Editing a nanobody against ribosomal protein uL22

The nanobody covers a mostly helical surface of bacterial uL22, a protein of the large ribosomal subunit. Nonpolar side chains line this surface, with charged and polar ones around them and a short strand alongside. All structures and binding effects described here come from computation rather than experiment, so they may be mistaken.

Target sequence: MAQDLNQDRSALAQGTLIRSSTRKLNLVAEQIRGMHVTRALDVLANSKRRVAKEVRKVLMSAIANAENNHNLDVDRLSVAEACVGRAFVMKRFHARGRSRSGKIWKEFSKLRLVVTEKEGA

Starting nanobody: EVQLVESGGGLVQAGGSLRLSCAASGFSIKGQPATWYRQAPGKEREWVAAIVSRRLTLYADSVKGRFTISRDNSKNTVYLQMNSLKPEDTAVYYCNVNIVEDGRIEDEYWGQGTQVTVSS

Here is the predicted structure of the unmutated complex.
């Protein structure tokens, strides 16, 4: 895991229970990785992917953290990390019926966003 | 005791203006992301405007240049100034505030909504 963060120039946010597969969430996370936060927020706002709303919330949290707790210049922030992982999978069984083959998986994912102040951006 | 209350909606002629207010009680909005959403009949709720930091505001393309989001920390209130209103702006407008601590969304609050109707 990339833990080599400049604490004075970066801020973290996490979304821990996002109702989406890791693949779908990662498609959105990849899209914004490396973008300036203003551009990333616009992209997420105009995205047709349902999960983009959740990613936007986490990104807004990272920006608020950057300004409030790290005193960073929000005009210079870019998405440095956008990492996706599986949080858990909720299994549903219809054991009382004849639906033995009808397992339904509800996947929950987590998202870690790191924003950092970029020089020369 | 914790609540968000929207106000300022109503009926207005196309081209007119309204200012929506979202007053918070039981918690402070200072430094917290706030978002206005709207939902027209038969449509999904869509975001309209957000104020993320003191300097960072965002607008949906459909409202850029016509709407302005702002906040007054002394009144613990978020505003949405809506100018040059169009019939397609007709919707119930909802205020949303996320309480963020150490990069985590600890709480999320929604108001009850206020109806905006723009007649042609």
């Amino acid at each position: 895991m990339a833990q080599d963060l400049n604490q004075d120039r970066s801020a973290l946010a996490q979304g821990t229970l996002i109702r989406s597969s890791t693949r779908k969430l990662n498609l959105v996370a990849e899209q914004i990785r490396g973008m300036h936060v203003t551009r990333a927020l616009d992209v997420l706002a105009n995205s047709k992917r349902r999960v983009a709303k959740e990613v936007r919330k986490v990104l807004m949290s990272a920006i608020a953290n950057a300004e409030n707790n790290h005193n960073l210049d929000v005009d210079r922030l870019s998405v440095a990390e956008a990492c996706v992982g599986r949080a858990f999978v909720m299994k549903r069984f219809h054991a009382r019926g004849r639906s033995r083959s009808g397992k339904i998986w509800k996947e929950f994912s987590k998202l870690r966003l790191v924003v950092t102040e970029k020089e020369g951006a | 005791e914790v609540q968000l209350v929207e106000s300022g909606g109503g009926l207005v002629q196309a081209g007119g203006s309204l200012r929506l207010s979202c007053a918070a009680s039981g918690f402070s909005i200072k430094g917290q992301p706030a978002t206005w959403y709207r939902q027209a009949p038969g449509k999904e709720r869509e975001w309209v405007a957000a104020i993320v930091s003191r300097r960072l505001t965002l607008y949906a393309d459909s409202v850029k240049g016509r709407f302005t989001i702002s906040r007054d920390n002394s009144k613990n209130t978020v505003y949405l100034q809506m100018n040059s209103l169009k019939p397609e702006d007709t919707a119930v407008y909802y205020c949303n505030v996320n309480i963020v601590e150490d990069g985590r969304i600890e709480d999320e609050y929604w108001g009850q909504g206020t109806q905006v109707t723009v007649s042609s």

Residues are numbered sequentially along each chain, not by an antibody scheme. At the start, binder P33 in CDR1 and V52 and L56 in CDR2 cover target M60, I63 and A64. Binder L58 rests on target L41, and framework W47 on target A45 and R56. In CDR3, E108 forms a salt bridge with target K57, and the backbone of G103 hydrogen-bonds to that of target Q14. Each variant is made from, and compared with, the best design so far, called the parent.

The first variant, S53K in CDR2, gives a large predicted loss. The serine only grazes target E67 and V74, and with lysine the nanobody cannot be placed reliably on the target. A positive charge near a glutamate sounds attractive, but the site may lack room for so long a side chain.

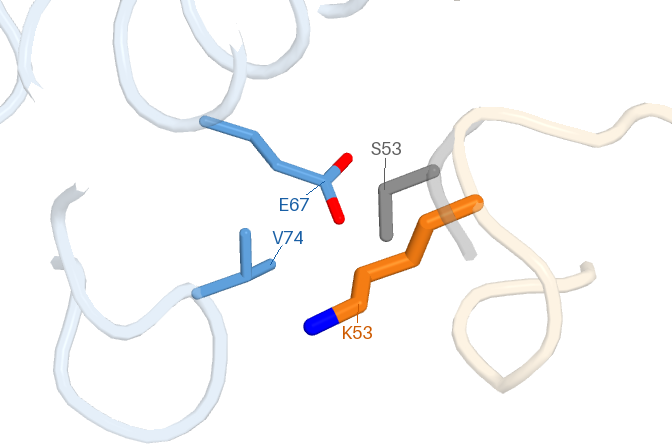
Binder edit S53K near target E67 and V74, with the old side chain in gray, the new one in orange and target residues in blue. The close-ups each come from a single predicted structure, whose polar contacts are dashed; the text goes by what most predictions agree on, which may be fewer bonds.

G31S and T35Q, both in CDR1, leave predicted affinity about the same. S31 keeps the glycine's backbone hydrogen bond to target N68 and adds packing and another hydrogen bond there. Q35 lies against target M60, which the threonine only brushed. The extra contacts bring no clear benefit, perhaps because polar groups must shed water to make them, and the parent stays.

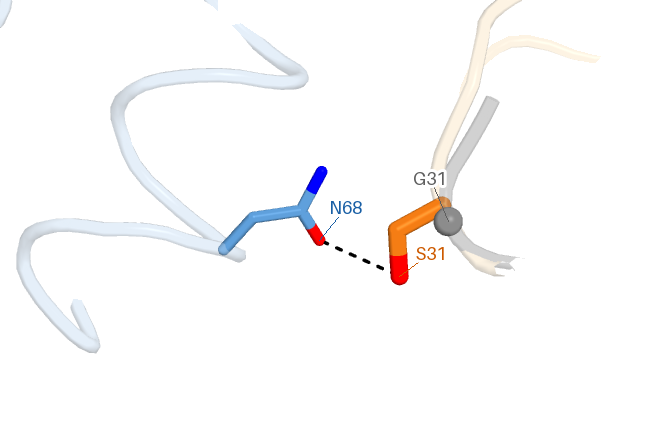
Binder edit G31S beside target N68.

With R55H in CDR2 and E106L in CDR3, predicted affinity rises. Position 55 gives up a salt bridge with target D75 for a faint contact with target E67, while position 106 has no lasting contact as either glutamate or leucine. These contacts do not explain the gain, and this variant cannot separate the two edits. Both are carried forward.

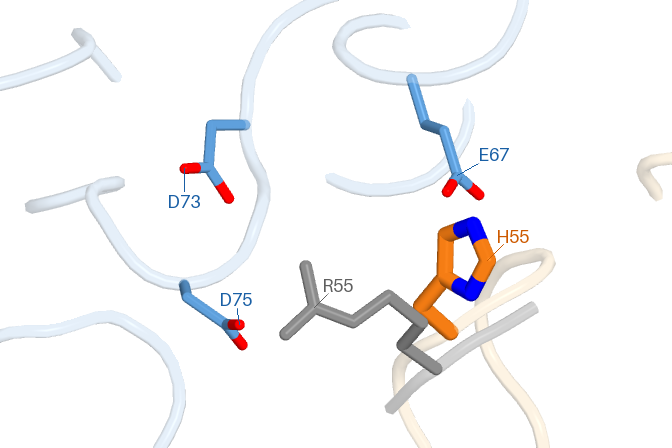
Binder edit R55H with target E67, D73 and D75.

Pairing P33Q in CDR1 with R54T in CDR2 brings a large predicted loss. In the parent, P33 sits on target M60 and A64, while R54 leans on target E67 and makes a backbone hydrogen bond with it. The variant has no dependable binding arrangement. A flexible, polar glutamine may suit the nonpolar patch less well than compact proline, although either edit could be responsible.

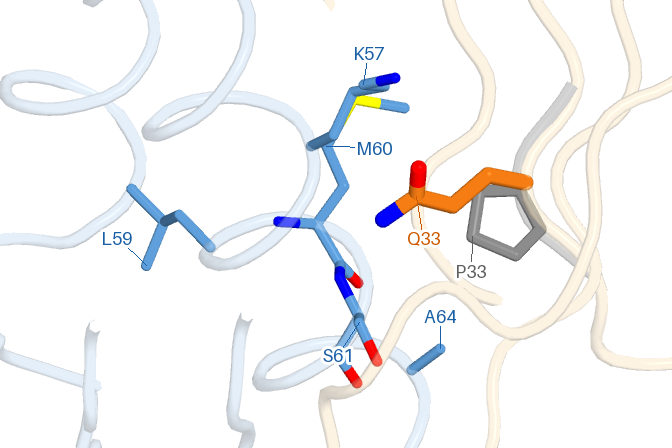
Binder edit P33Q, laid onto the parent's pose, with target K57, M60, S61 and A64.

Predicted affinity falls with P33M in CDR1 and I105M in CDR3. M33 still reaches target M60 but trades target A64 for S61, and M105 lies against target K57 as the isoleucine did. Elsewhere, binder W47 loses its contact with target A45, and binder D61 is no longer near the like charge of target D42. Both edits are nonpolar, which suggests that shape matters as well as hydrophobicity.

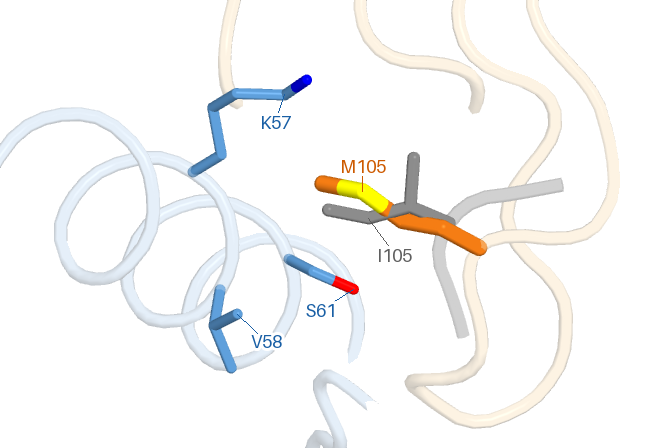
Binder edit I105M with target K57, V58 and S61.

The variant carrying P33W and R54K shows a steep fall in predicted affinity. Its placement is too uncertain to tell what replaces the parent's contacts with target M60, A64 and E67. Every proline replacement tried accompanies a loss, so a small, rigid ring probably fits best here, though each came with a second edit.

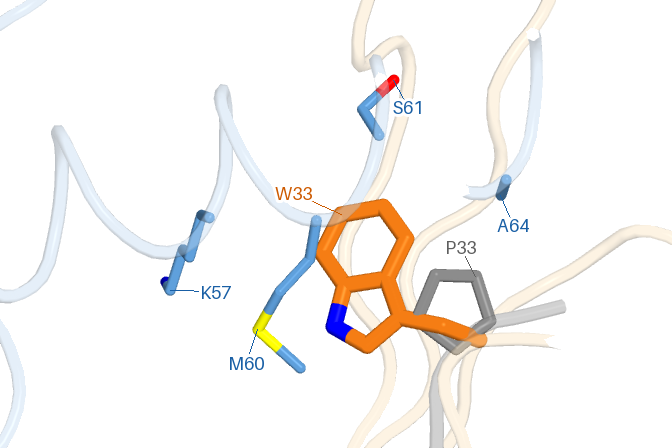
Binder edit P33W with target K57, M60, S61 and A64.

S53T in CDR2 and D102G in CDR3 yield a predicted gain. In this parent, S53 already touches and hydrogen-bonds to target E67. Threonine keeps both interactions and also reaches target I63, plausibly through its extra methyl group, while binder H55 settles against target E67. Position 102 only skims target L12, N65 and N69 before and after. The contacts point toward T53, but the glycine may contribute, and both edits enter the new parent.

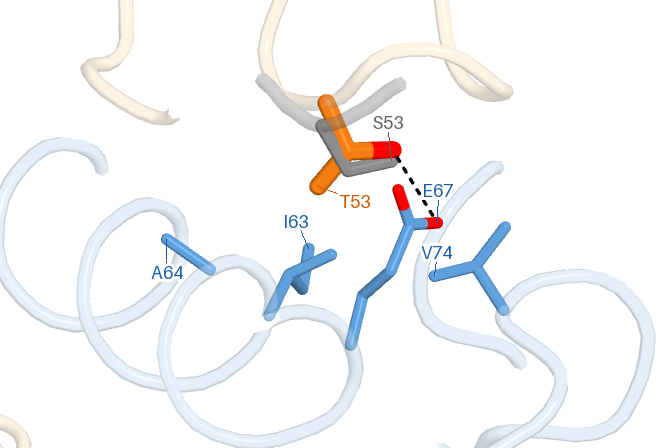
Binder edit S53T with target I63, A64, E67 and V74.

H55R alone restores the original arginine, and predicted affinity falls. The histidine lies against target E67 and hydrogen-bonds to it, whereas the arginine forms salt bridges with target D73 and D75 in a loop. This single edit shows that histidine is preferred in this parent. Its close fit to the helix may be worth more than charge pairs that compete with water.

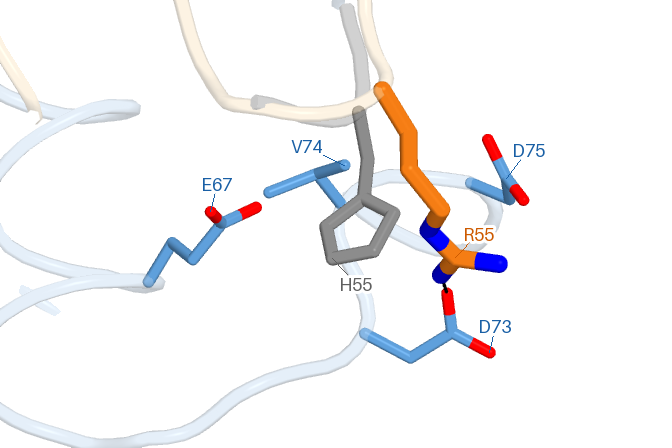
Binder edit H55R with target E67, D73, V74 and D75.

A large predicted loss follows L56H in CDR2 together with G102A in CDR3. Leucine 56 rests on target I63, but histidine instead meets target V74 and hydrogen-bonds to target D75. A102 remains as peripheral as the glycine. Binder H55 loses its hold on target E67, and new salt bridges from binder R54 to target E67 and binder K64 to target D42 do not compensate. Disturbed CDR2 packing is the likeliest cause, though an effect of alanine on CDR3 is possible.

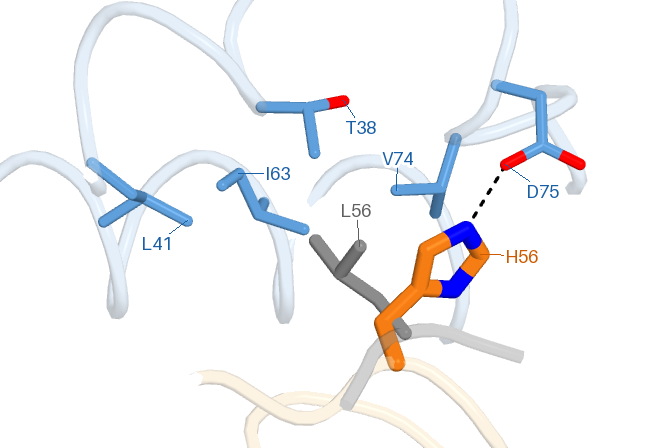
Binder edit L56H with target T38, L41, I63, V74 and D75.

V100D and I105Q in CDR3 make little difference to predicted affinity. D100 replaces the valine's packing against target S61 with hydrogen bonds to target S61 and N65. Q105 leaves target K57 and V58 and just reaches target Q14 and T16. The nanobody shifts, bringing its L106 onto target V58 and its D61 away from target D42, while its G103 loses a backbone hydrogen bond to target S61. These changes seem to cancel, and the parent is kept.

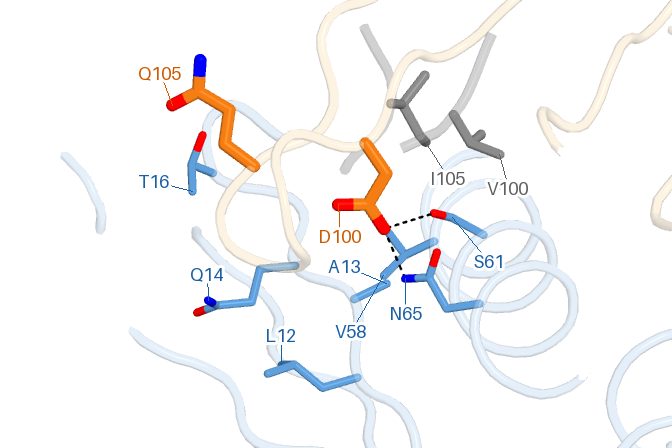
Binder edits V100D and I105Q with target Q14, T16, V58, S61 and N65.

Combining H55R with V100T lowers predicted affinity. T100 contacts target S61 much as the similarly shaped valine does. R55 gives up the histidine's hydrogen bond and packing at target E67, making only glancing contact with target E67, D73 and V74. Since H55R alone also gives a predicted loss, it is the likelier cause.

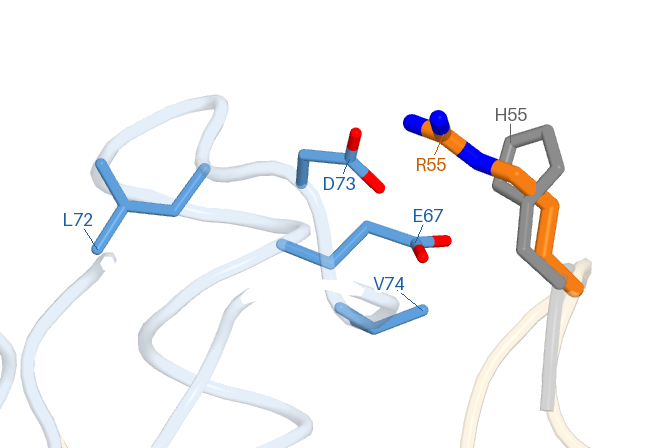
Binder edit H55R with target E67, L72, D73 and V74.

H55R and G102D return two positions to their starting residues, and the result is a predicted loss. R55 forms a salt bridge with target D73, and D102 gains a hydrogen bond to target N69 that the glycine lacked. Neither appears to make up for the histidine's contacts with target E67.

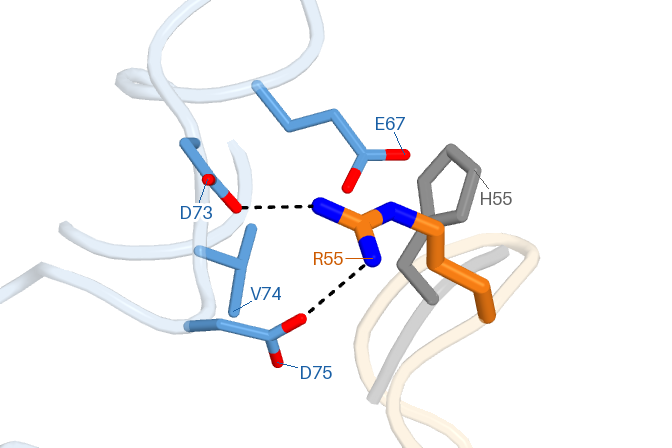
Binder edit H55R near target E67, D73, V74 and D75.

With the neighboring CDR2 edits T53K and R54W, predicted affinity falls sharply. The parent's T53 engages target I63 and E67, while its R54 hardly meets target E67. No trustworthy complex emerges for the variant. This echoes S53K, so the lysine may be enough to explain it, although the bulky tryptophan could add to the harm.

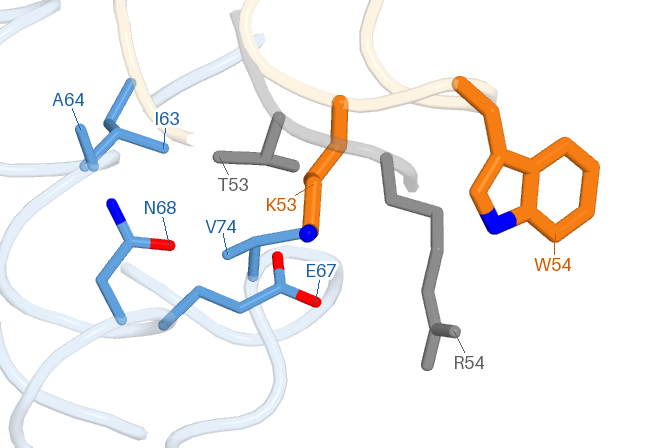
Binder edits T53K and R54W with target I63, A64, E67, N68 and V74.

T35W in CDR1 produces a predicted loss. The threonine scarcely reaches target R56 and M60, whereas tryptophan presses against target K57 and M60. Binder A50, N96 and R104 also gain contacts, with target M60, K57 and T16 respectively. However, binder P33 parts from target A64 and binder W47 from target A45, suggesting that the large ring makes room for itself at the expense of the existing fit.

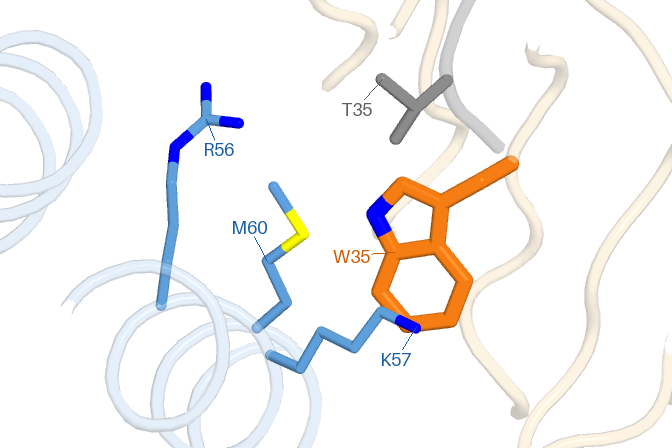
Binder edit T35W with target R56, K57 and M60.

N98L in CDR3 raises predicted affinity. The asparagine makes only light contact with target K57, while leucine nestles against both target K57 and M60. Methionine and the hydrocarbon stem of lysine offer a nonpolar surface, which probably suits leucine better than a polar amide. The edit is kept.

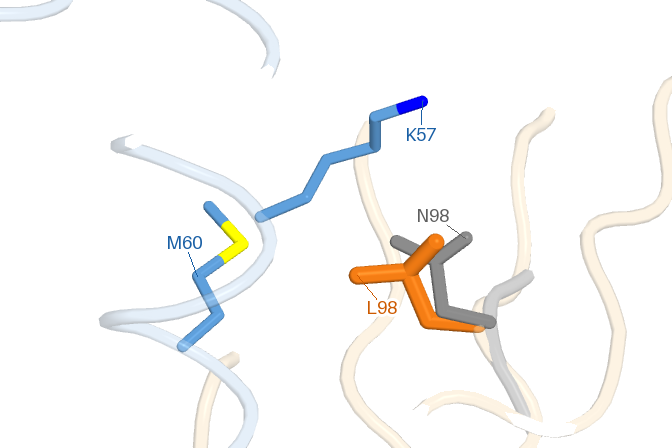
Binder edit N98L with target K57 and M60.

This last variant is the best overall. It carries S53T, R55H, N98L, D102G and E106L, with a confidently modelled interface and a large predicted gain over the start.

Final nanobody: EVQLVESGGGLVQAGGSLRLSCAASGFSIKGQPATWYRQAPGKEREWVAAIVTRHLTLYADSVKGRFTISRDNSKNTVYLQMNSLKPEDTAVYYCNVLIVEGGRILDEYWGQGTQVTVSS

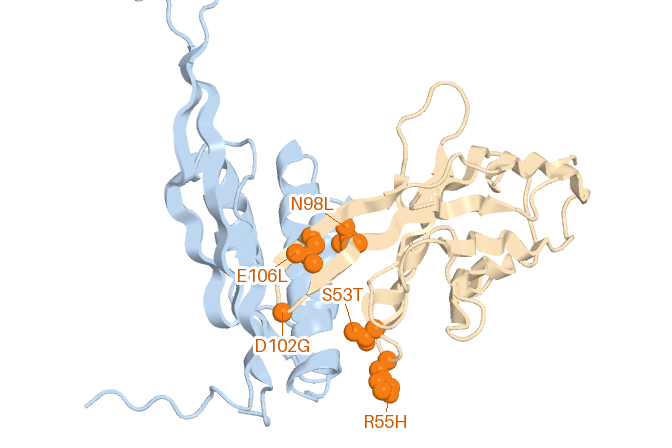
The final complex, with the target in pale blue, the binder in pale orange and side chains that differ from the start as orange spheres.

The predictions favor a binder that covers target M60, I63 and A64 with modestly sized nonpolar side chains: P33, V52, L56 and L98. At target E67, they favor compact residues that both pack and hydrogen-bond, namely binder T53 and H55. Around this core, the best design retains W47 on target A45 and R56, L58 on target T38 and L41, the salt bridge from E108 to target K57, and backbone hydrogen bonds from G31 and G103 to target N68 and Q14. Binder positions 100 and 105 are more permissive, accepting a polar pair with a shift in pose.

The predictions argue against lysine at binder position 53, arginine at 55 and tryptophan at 35 and, less certainly because those edits came in pairs, against replacing P33 or L56. On this surface, they favor additions that preserve the existing packing over new salt bridges or bulk that displace it.